Substitutions in a minibinder against a bacterial nucleotidyltransferase

The target is a bacterial nucleotidyltransferase family protein: MNLVTAVQALVDAGVDFVIIGGWSAILHGSSFNTNDLDLCFSRRTENLRRLARALAAFHPRLRDLPEDVPFVWDEVTLRNGTIFTLSTDCGAIDLLAEVSGLGGFEEVKASSILVRAFDRDVWTLDLPNLIRAKRAAGREKDLRVLPELEGLLEAEQEE

The starting binder has 81 residues: WAEVLKNPEYRAILIGFLDKLRIVYKEFEDGGSREISEEELEEIYREFLEYVEENVPNADEDLIELLEYVYEHYRRKVRER

A model of the two together, with the target as the first chain:
């Protein structure tokens, strides 16, 4: 299974999420390469239930938790944390309740656009706010992609 | 550790602790410009144990051992970098 399968499952389950990070850059035309899927998710109770159910079939586990410590994947787990770095049958998925430079899910969703990808309609950050988030994160990998993203933004504005 | 984690309150406590550690660890794993120190991890751990003592009366010693085990796991990862 692959990460596209996970995105499709989340959409089909009605999960409220926004694709952020490297995959958002790819959706805007970046040649950036990443192995992780980064998602911002809503903390509303019904959304946590849907998210827990949607990913359960992919056997999520925290990548950093020692293997001999049991991990329970459910709504309670999601309610008690804001960052989940998951290993799943579809690959690595990182769930974030907040995005540096942008805020929580409502702010992120207001800064996003609906695009057709992966045979589904998916939300992803608009390009200006993707750039803002990368600049706020400030990591070397984030700063390295900024010139390409800024070029893509300039091209869009000339249209 | 399975027996300790049958208690949903203890599971919530573990997840809350991991959440604090994951904030630091994610920046470390992503290779950012931020330096991650053993001192930062130790401060998080001490503050969290204080929280548990204040808010989880009669906490099972196995829960405390589990929190320490997880802390040491993260500390070793920081040192090995």
């Amino acid at each position: 299974m692959n990460l596209v399968t996970a995105v499709q499952a989340l959409v089909d389950a009605g999960v409220d999420f926004v694709i952020i990070g490297g995959w958002s850059a790819i959706l805007h035309g970046s040649s950036f390469n990443t192995n992780d899927l980064d998602l911002c998710f809503s903390r509303r109770t019904e959304n946590l239930r849907r998210l827990a159910r949607a990913l359960a079939a992919f056997h999520p586990r925290l990548r950093d938790l020692p293997e001999d410590v049991p991990f329970v994947w459910d709504e309670v787990t999601l309610r008690n944390g804001t960052i989940f770095t998951l290993s799943t049958d579809c690959g690595a998925i990182d769930l974030l309740a907040e995005v540096s430079g942008l805020g929580g899910f409502e702010e992120v969703k207001a800064s996003s656009i609906l695009v057709r990808a992966f045979d589904r309609d998916v939300w992803t950050l608009d390009l200006p706010n993707l750039i803002r988030a990368k600049r706020a994160a400030g990591r070397e990998k984030d700063l390295r992609v900024l010139p390409e993203l800024e070029g893509l933004l300039e091209a869009e504005q000339e249209e | 550790w399975a027996e300790v984690l049958k208690n949903p309150e203890y599971r919530a406590i573990l997840i809350g602790f991991l959440d604090k550690l994951r904030i630091v660890y994610k920046e470390f794993e992503d290779g950012g410009s931020r330096e991650i120190s053993e001192e930062e991890l130790e401060e998080i751990y001490r503050e969290f144990l204080e929280y548990v003592e204040e808010n989880v009366p009669n906490a099972d010693e196995d829960l405390i051992e589990l929190l320490e085990y997880v802390y040491e796991h993260y500390r070793r990862k920081v040192r090995e970098r």

Every structure and binding outcome here comes from computation rather than measurement.

Binder D19 hydrogen-bonds to target T82 and I83, while binder H73 touches target P66 and hydrogen-bonds to the D64 backbone. Does the D19->N, H73->I variant bind more tightly than the parent sequence, here the starting binder?

Prediction: No, less tightly. N19 keeps its hydrogen bonds, but I73 has no polar group for the target's backbone. That loss may contribute, and the parent stays.

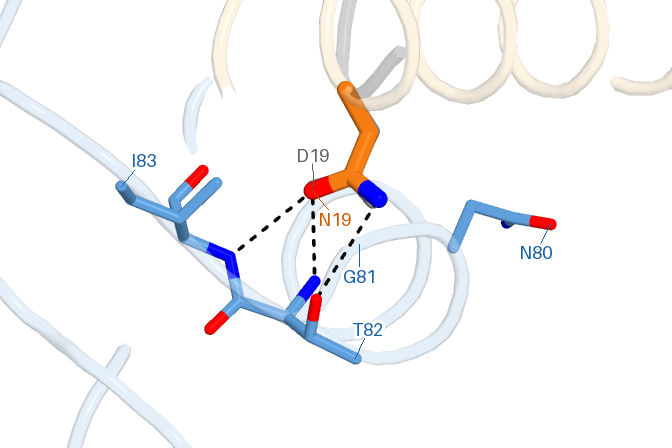
Binder D19->N beside target G81, T82 and I83, with the old side chain gray, the new one orange and the target blue. Here and below, any dashes link polar atoms that lie close in one sampled model; the discussion ignores those that don't recur across predictions.

Binder A12 grazes target N80, and H73 again meets target D64 and P66. Do A12->N and H73->F cost us any binding?

Prediction: Yes, binding is lost. N12 hydrogen-bonds to target N80, and F73 lies against D64, L65 and P66. These additions may not make up for the histidine's backbone bond.

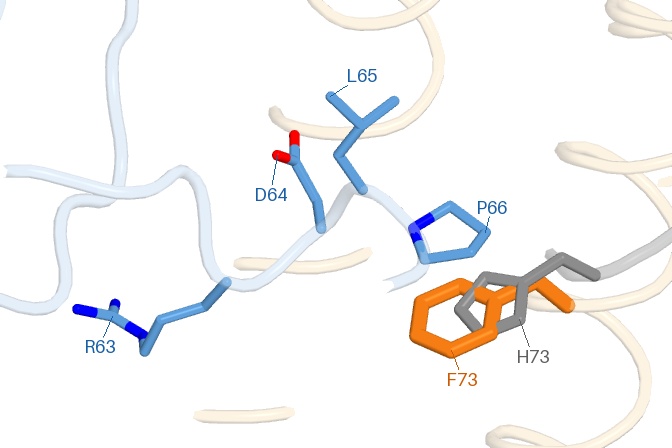
Binder H73->F beside target D64, L65 and P66.

Binder S33, in a loop, skims target G138. Does S33->V, together with H73->L at the D64 and P66 contact, strengthen the hold on the target?

Prediction: No, binding gets weaker. V33 has no lasting contact, and L73 keeps only target P66. The missing backbone bond is a recurring suspect, though never tested alone.

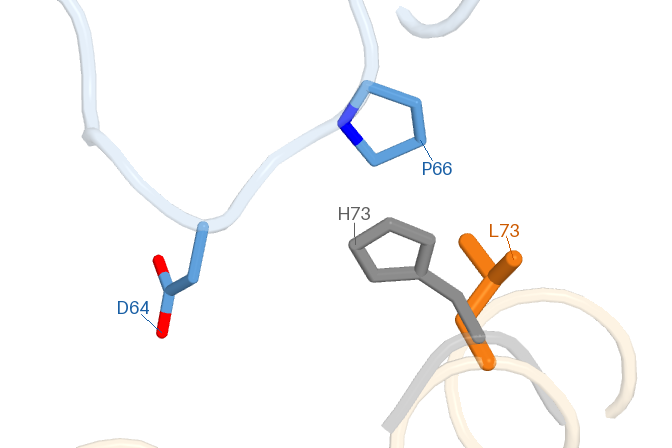
Binder H73->L beside target D64 and P66.

In the binder's fourth helix, L66 rests against target V69 and V70 brushes target L65. Do L66->E and V70->R reduce affinity?

Prediction: Yes, affinity seems to fall sharply. The complex cannot be modelled reliably, so the new contacts are unknown. Charged side chains probably suit this hydrophobic patch poorly.

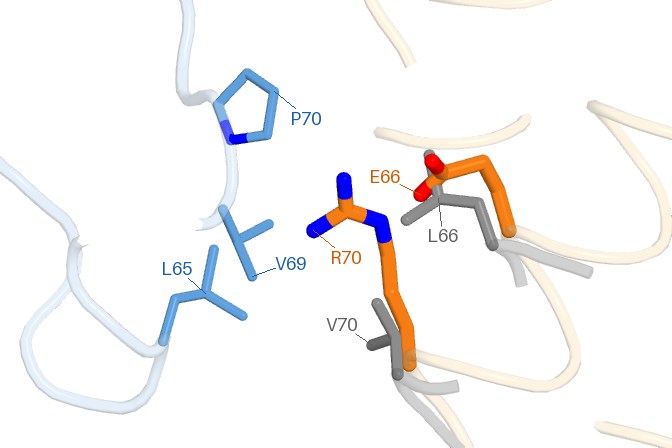
Binder L66->E and V70->R near target L65, V69 and P70.

Binder L5, in the first helix, touches target P70, and G16, in the second, hardly reaches target N80. Does the L5->V, G16->R variant bind more tightly than its parent?

Prediction: Yes, more tightly. V5 meets both P70 and V72 of the target, and R16 hydrogen-bonds to N80, which glycine has no side chain to do. Either could explain the gain. Both enter the parent sequence.

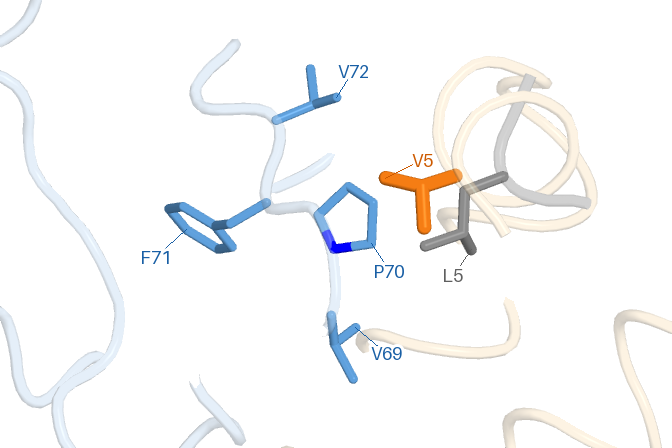
Binder L5->V beside target P70 and V72.

Binder R22 touches target L62 and D64 and hydrogen-bonds to the I83 backbone, while H73 still bonds to the D64 backbone. Is there a binding cost to R22->K with H73->W?

Prediction: No cost; binding holds. K22 keeps its backbone bond and adds a salt bridge to target D64. W73 gives up its bond but covers target D64, L65 and P66. Gains and losses may cancel, and the parent is unchanged.

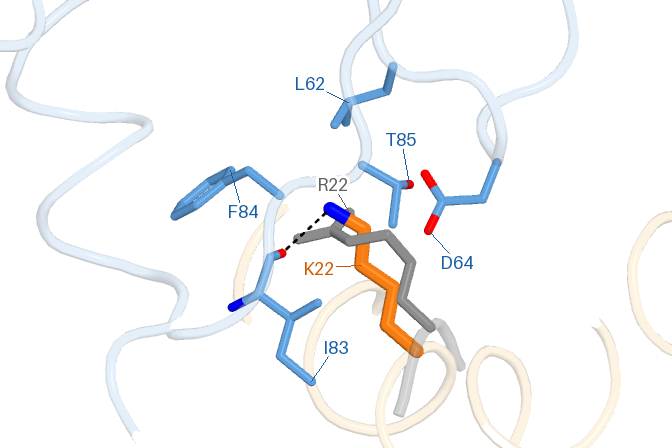
Binder R22->K beside target L62, D64 and I83.

Binder R22 has those same partners, and Y74 hydrogen-bonds to target D64. Do R22->Q and Y74->L strengthen binding?

Prediction: No, it weakens. Q22 only skims the target, and L74 touches D64 without a hydrogen bond. Looser packing at these positions is a possible cause.

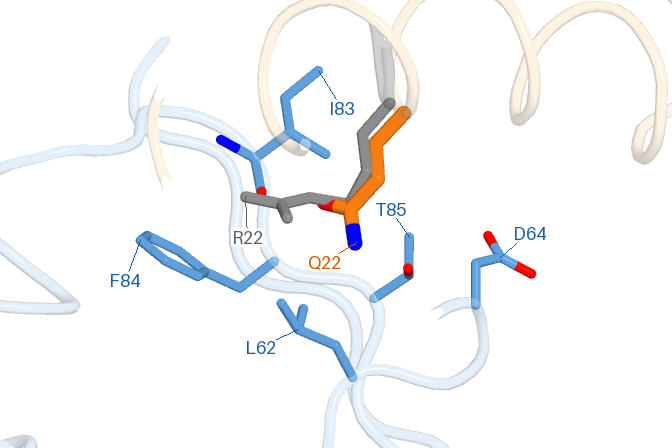
Binder R22->Q near target L62, D64 and I83.

Binder K26 forms a salt bridge with target D94, close to the like-charged R139. Does K26->R, with R22->L at the L62, D64 and I83 contact, reduce affinity?

Prediction: No, affinity seems to increase. L22 keeps a hydrophobic contact with target L62, while R26 bridges to both D38 and D94 and touches T85 and L96. Arginine's broader reach may help, as may leucine's nonpolar surface. Both substitutions are carried forward.

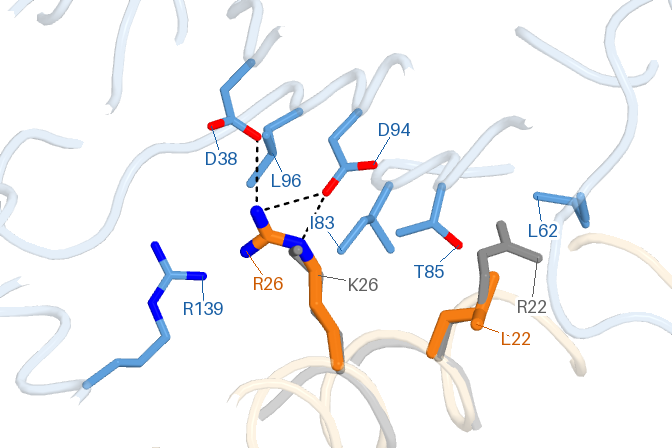
Binder R22->L and K26->R beside target D38, L62, T85, D94 and L96.

Binder D19 hydrogen-bonds to target T82 and I83. Binder Y69 lies along target P66, D68 and V69, hydrogen-bonding to D68. Does the D19->V, Y69->W variant bind more tightly than the parent?

Prediction: No, less tightly. V19 makes only glancing contact, and W69 keeps the packing without the bond to target D68. The lost polar contacts may matter, but we cannot say which.

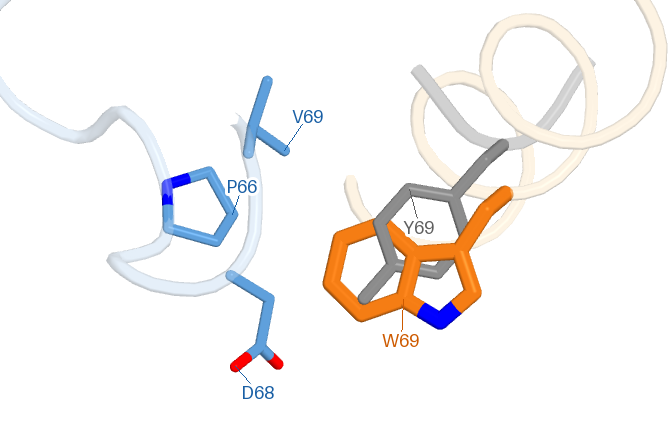
Binder Y69->W beside target P66, D68 and V69.

Binder V5 touches target P70 and V72, and R16 hydrogen-bonds to target N80. Do we give up any binding with V5->S and R16->W?

Prediction: Yes, some binding is lost. The small, polar S5 keeps only target P70, and W16 scarcely reaches N80. Both contacts gained earlier at these positions fade, which probably explains the decline.

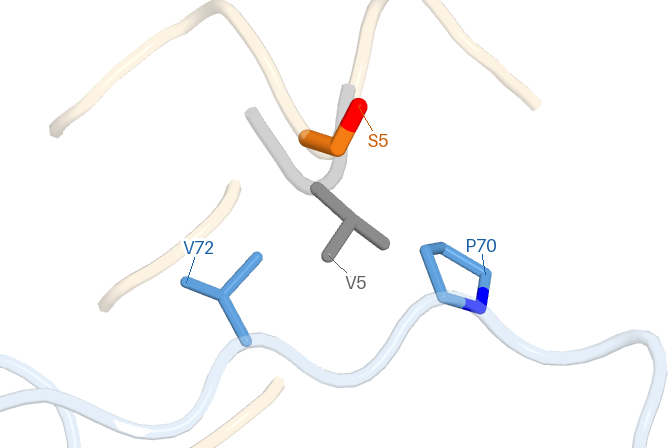
Binder V5->S near target P70 and V72.

Binder V70 brushes target L65, and K77 forms a salt bridge with target D64. Do V70->I and K77->Y strengthen the binder's hold?

Prediction: No, the hold gets weaker. I70 still only brushes target L65, and Y77 finds no stable partner. Removing the positive charge opposite D64 is the likelier cause.

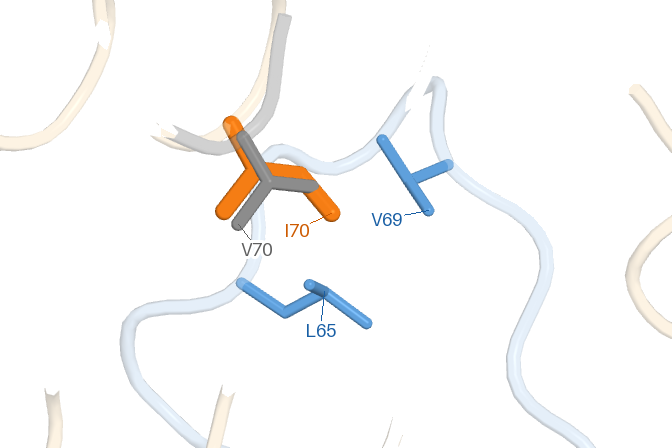
Binder V70->I near target L65 and V69.

Binder R26 bridges to target D38 and D94, and S33 skims target G138. Do R26->K and S33->P lower affinity?

Prediction: No, affinity seems steady. K26 keeps target D94 and T85 but loses D38 and L96, while P33 settles against G138. Either proline compensates or arginine's extra contacts matter little. The parent keeps R26 and S33.

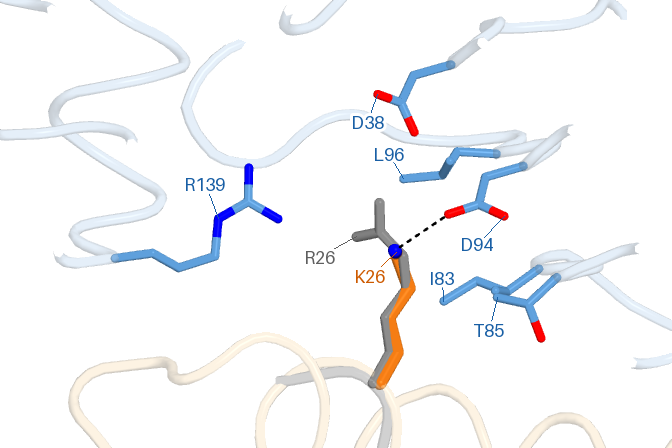
Binder R26->K near target D38, T85, D94 and L96.

Binder R16 hydrogen-bonds to target N80, and L66 rests against target V69. Is the R16->K, L66->A variant a tighter binder than its parent?

Prediction: No, it binds far less tightly. K16 preserves the bond to target N80, but the short A66 loses steady contact. As with the earlier glutamate, this suggests that position 66 needs hydrophobic bulk.

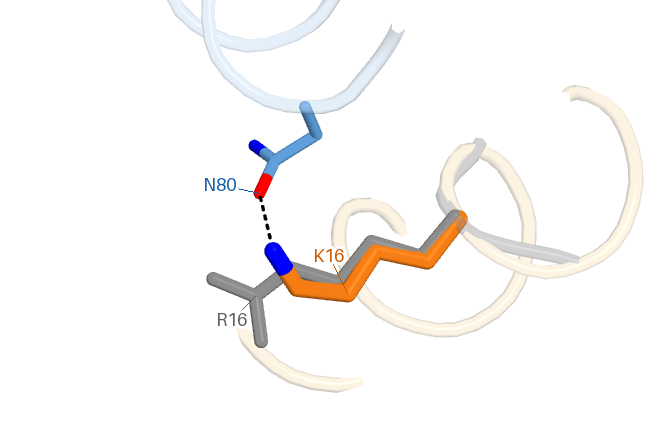
Binder R16->K beside target N80.

Binder R11 touches target V72 and V76, forms a salt bridge with D74 and hydrogen-bonds to T77. Binder Y25 grazes target D64. Do R11->L and Y25->R cost us binding?

Prediction: Yes, a great deal. L11 keeps only target V72, and binder R16 loses target N80. R25 gains a salt bridge to target D64 and a bond to the I83 backbone, but these apparently cannot replace the network around R11.

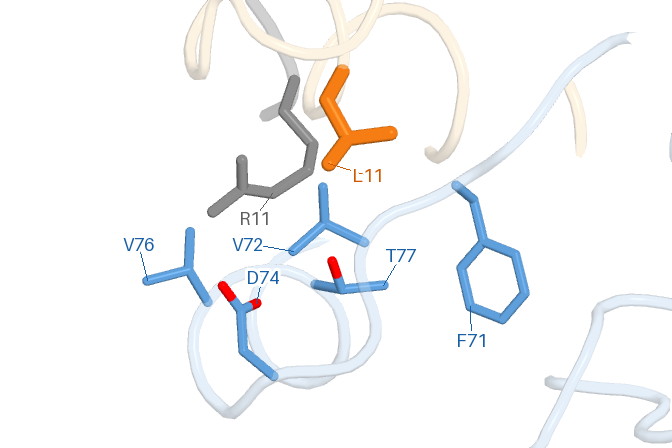
Binder R11->L near target V72, D74, V76 and T77.

Binder D19 bonds to target T82 and I83, and G31, in a loop, lightly touches target R139 and E140. Do D19->T and G31->E strengthen binding?

Prediction: No, binding stays roughly where it was. T19 touches only target G81, E31 remains peripheral, and binder I15 picks up target F84. The hydrogen bonds of D19 therefore look dispensable in this setting, though the parent retains it.

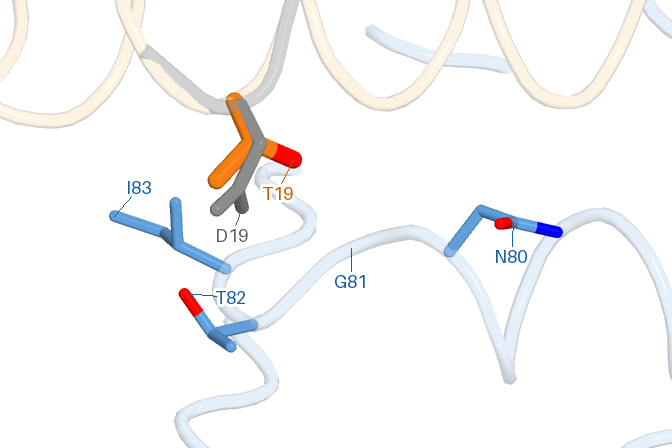
Binder D19->T near target G81, T82 and I83.

Binder L63 has no persistent target contact, and Y74 lies against target D64. Do L63->F and Y74->F reduce affinity?

Prediction: No, affinity seems to increase. F63 stays off the interface, and F74 still touches target D64. Binder L22 shifts from target L62 to D64, and R26 loses target D38. These contacts do not explain the gain. Both substitutions are kept.

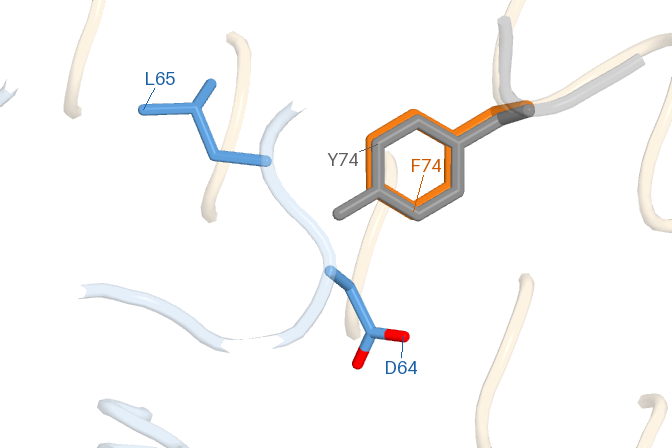
Binder Y74->F beside target D64 and L65.

That variant is the best overall, predicted to bind far better than the start. It carries L5->V, G16->R, R22->L, K26->R, L63->F and Y74->F: WAEVVKNPEYRAILIRFLDKLLIVYREFEDGGSREISEEELEEIYREFLEYVEENVPNADEDFIELLEYVYEHFRRKVRER

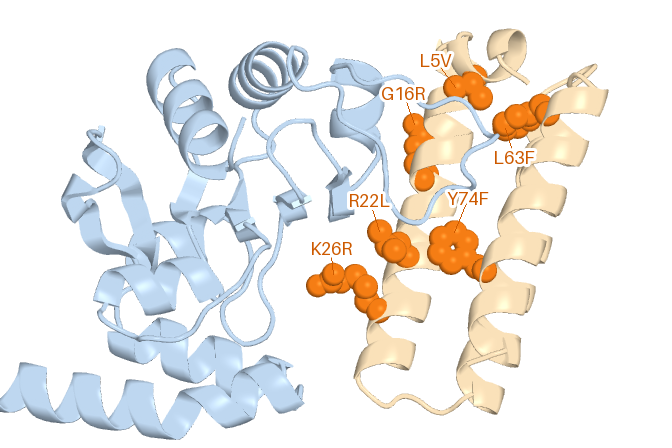
The final complex, with the target pale blue, the binder pale orange and the changed side chains as orange spheres.

What, then, does this target want? Substitutions came in pairs, so each preference is an inference. Along the target's loop from L65 to V72, the predictions favor hydrophobic binder side chains: V5 against P70 and V72, L18 against L65 and especially L66 against V69. Binder I15 adds packing against target T77, N80 and F84.

Around that packing, they favor polar side chains with specific partners: binder R11 for target D74 and T77, R16 for N80, Y69 for D68, K77 for D64 and H73 for the D64 backbone. Binder positions 22 and 74 do well with leucine and phenylalanine. Position 26 accepts arginine or lysine, although in the final model R26 touches target I83 and its salt bridges are not seen. Position 19 tolerates threonine as well as aspartate.

The predictions argue most strongly against shrinking or charging binder L66 and against making R11 hydrophobic. They also caution against trading an existing hydrogen bond or salt bridge for bulk alone.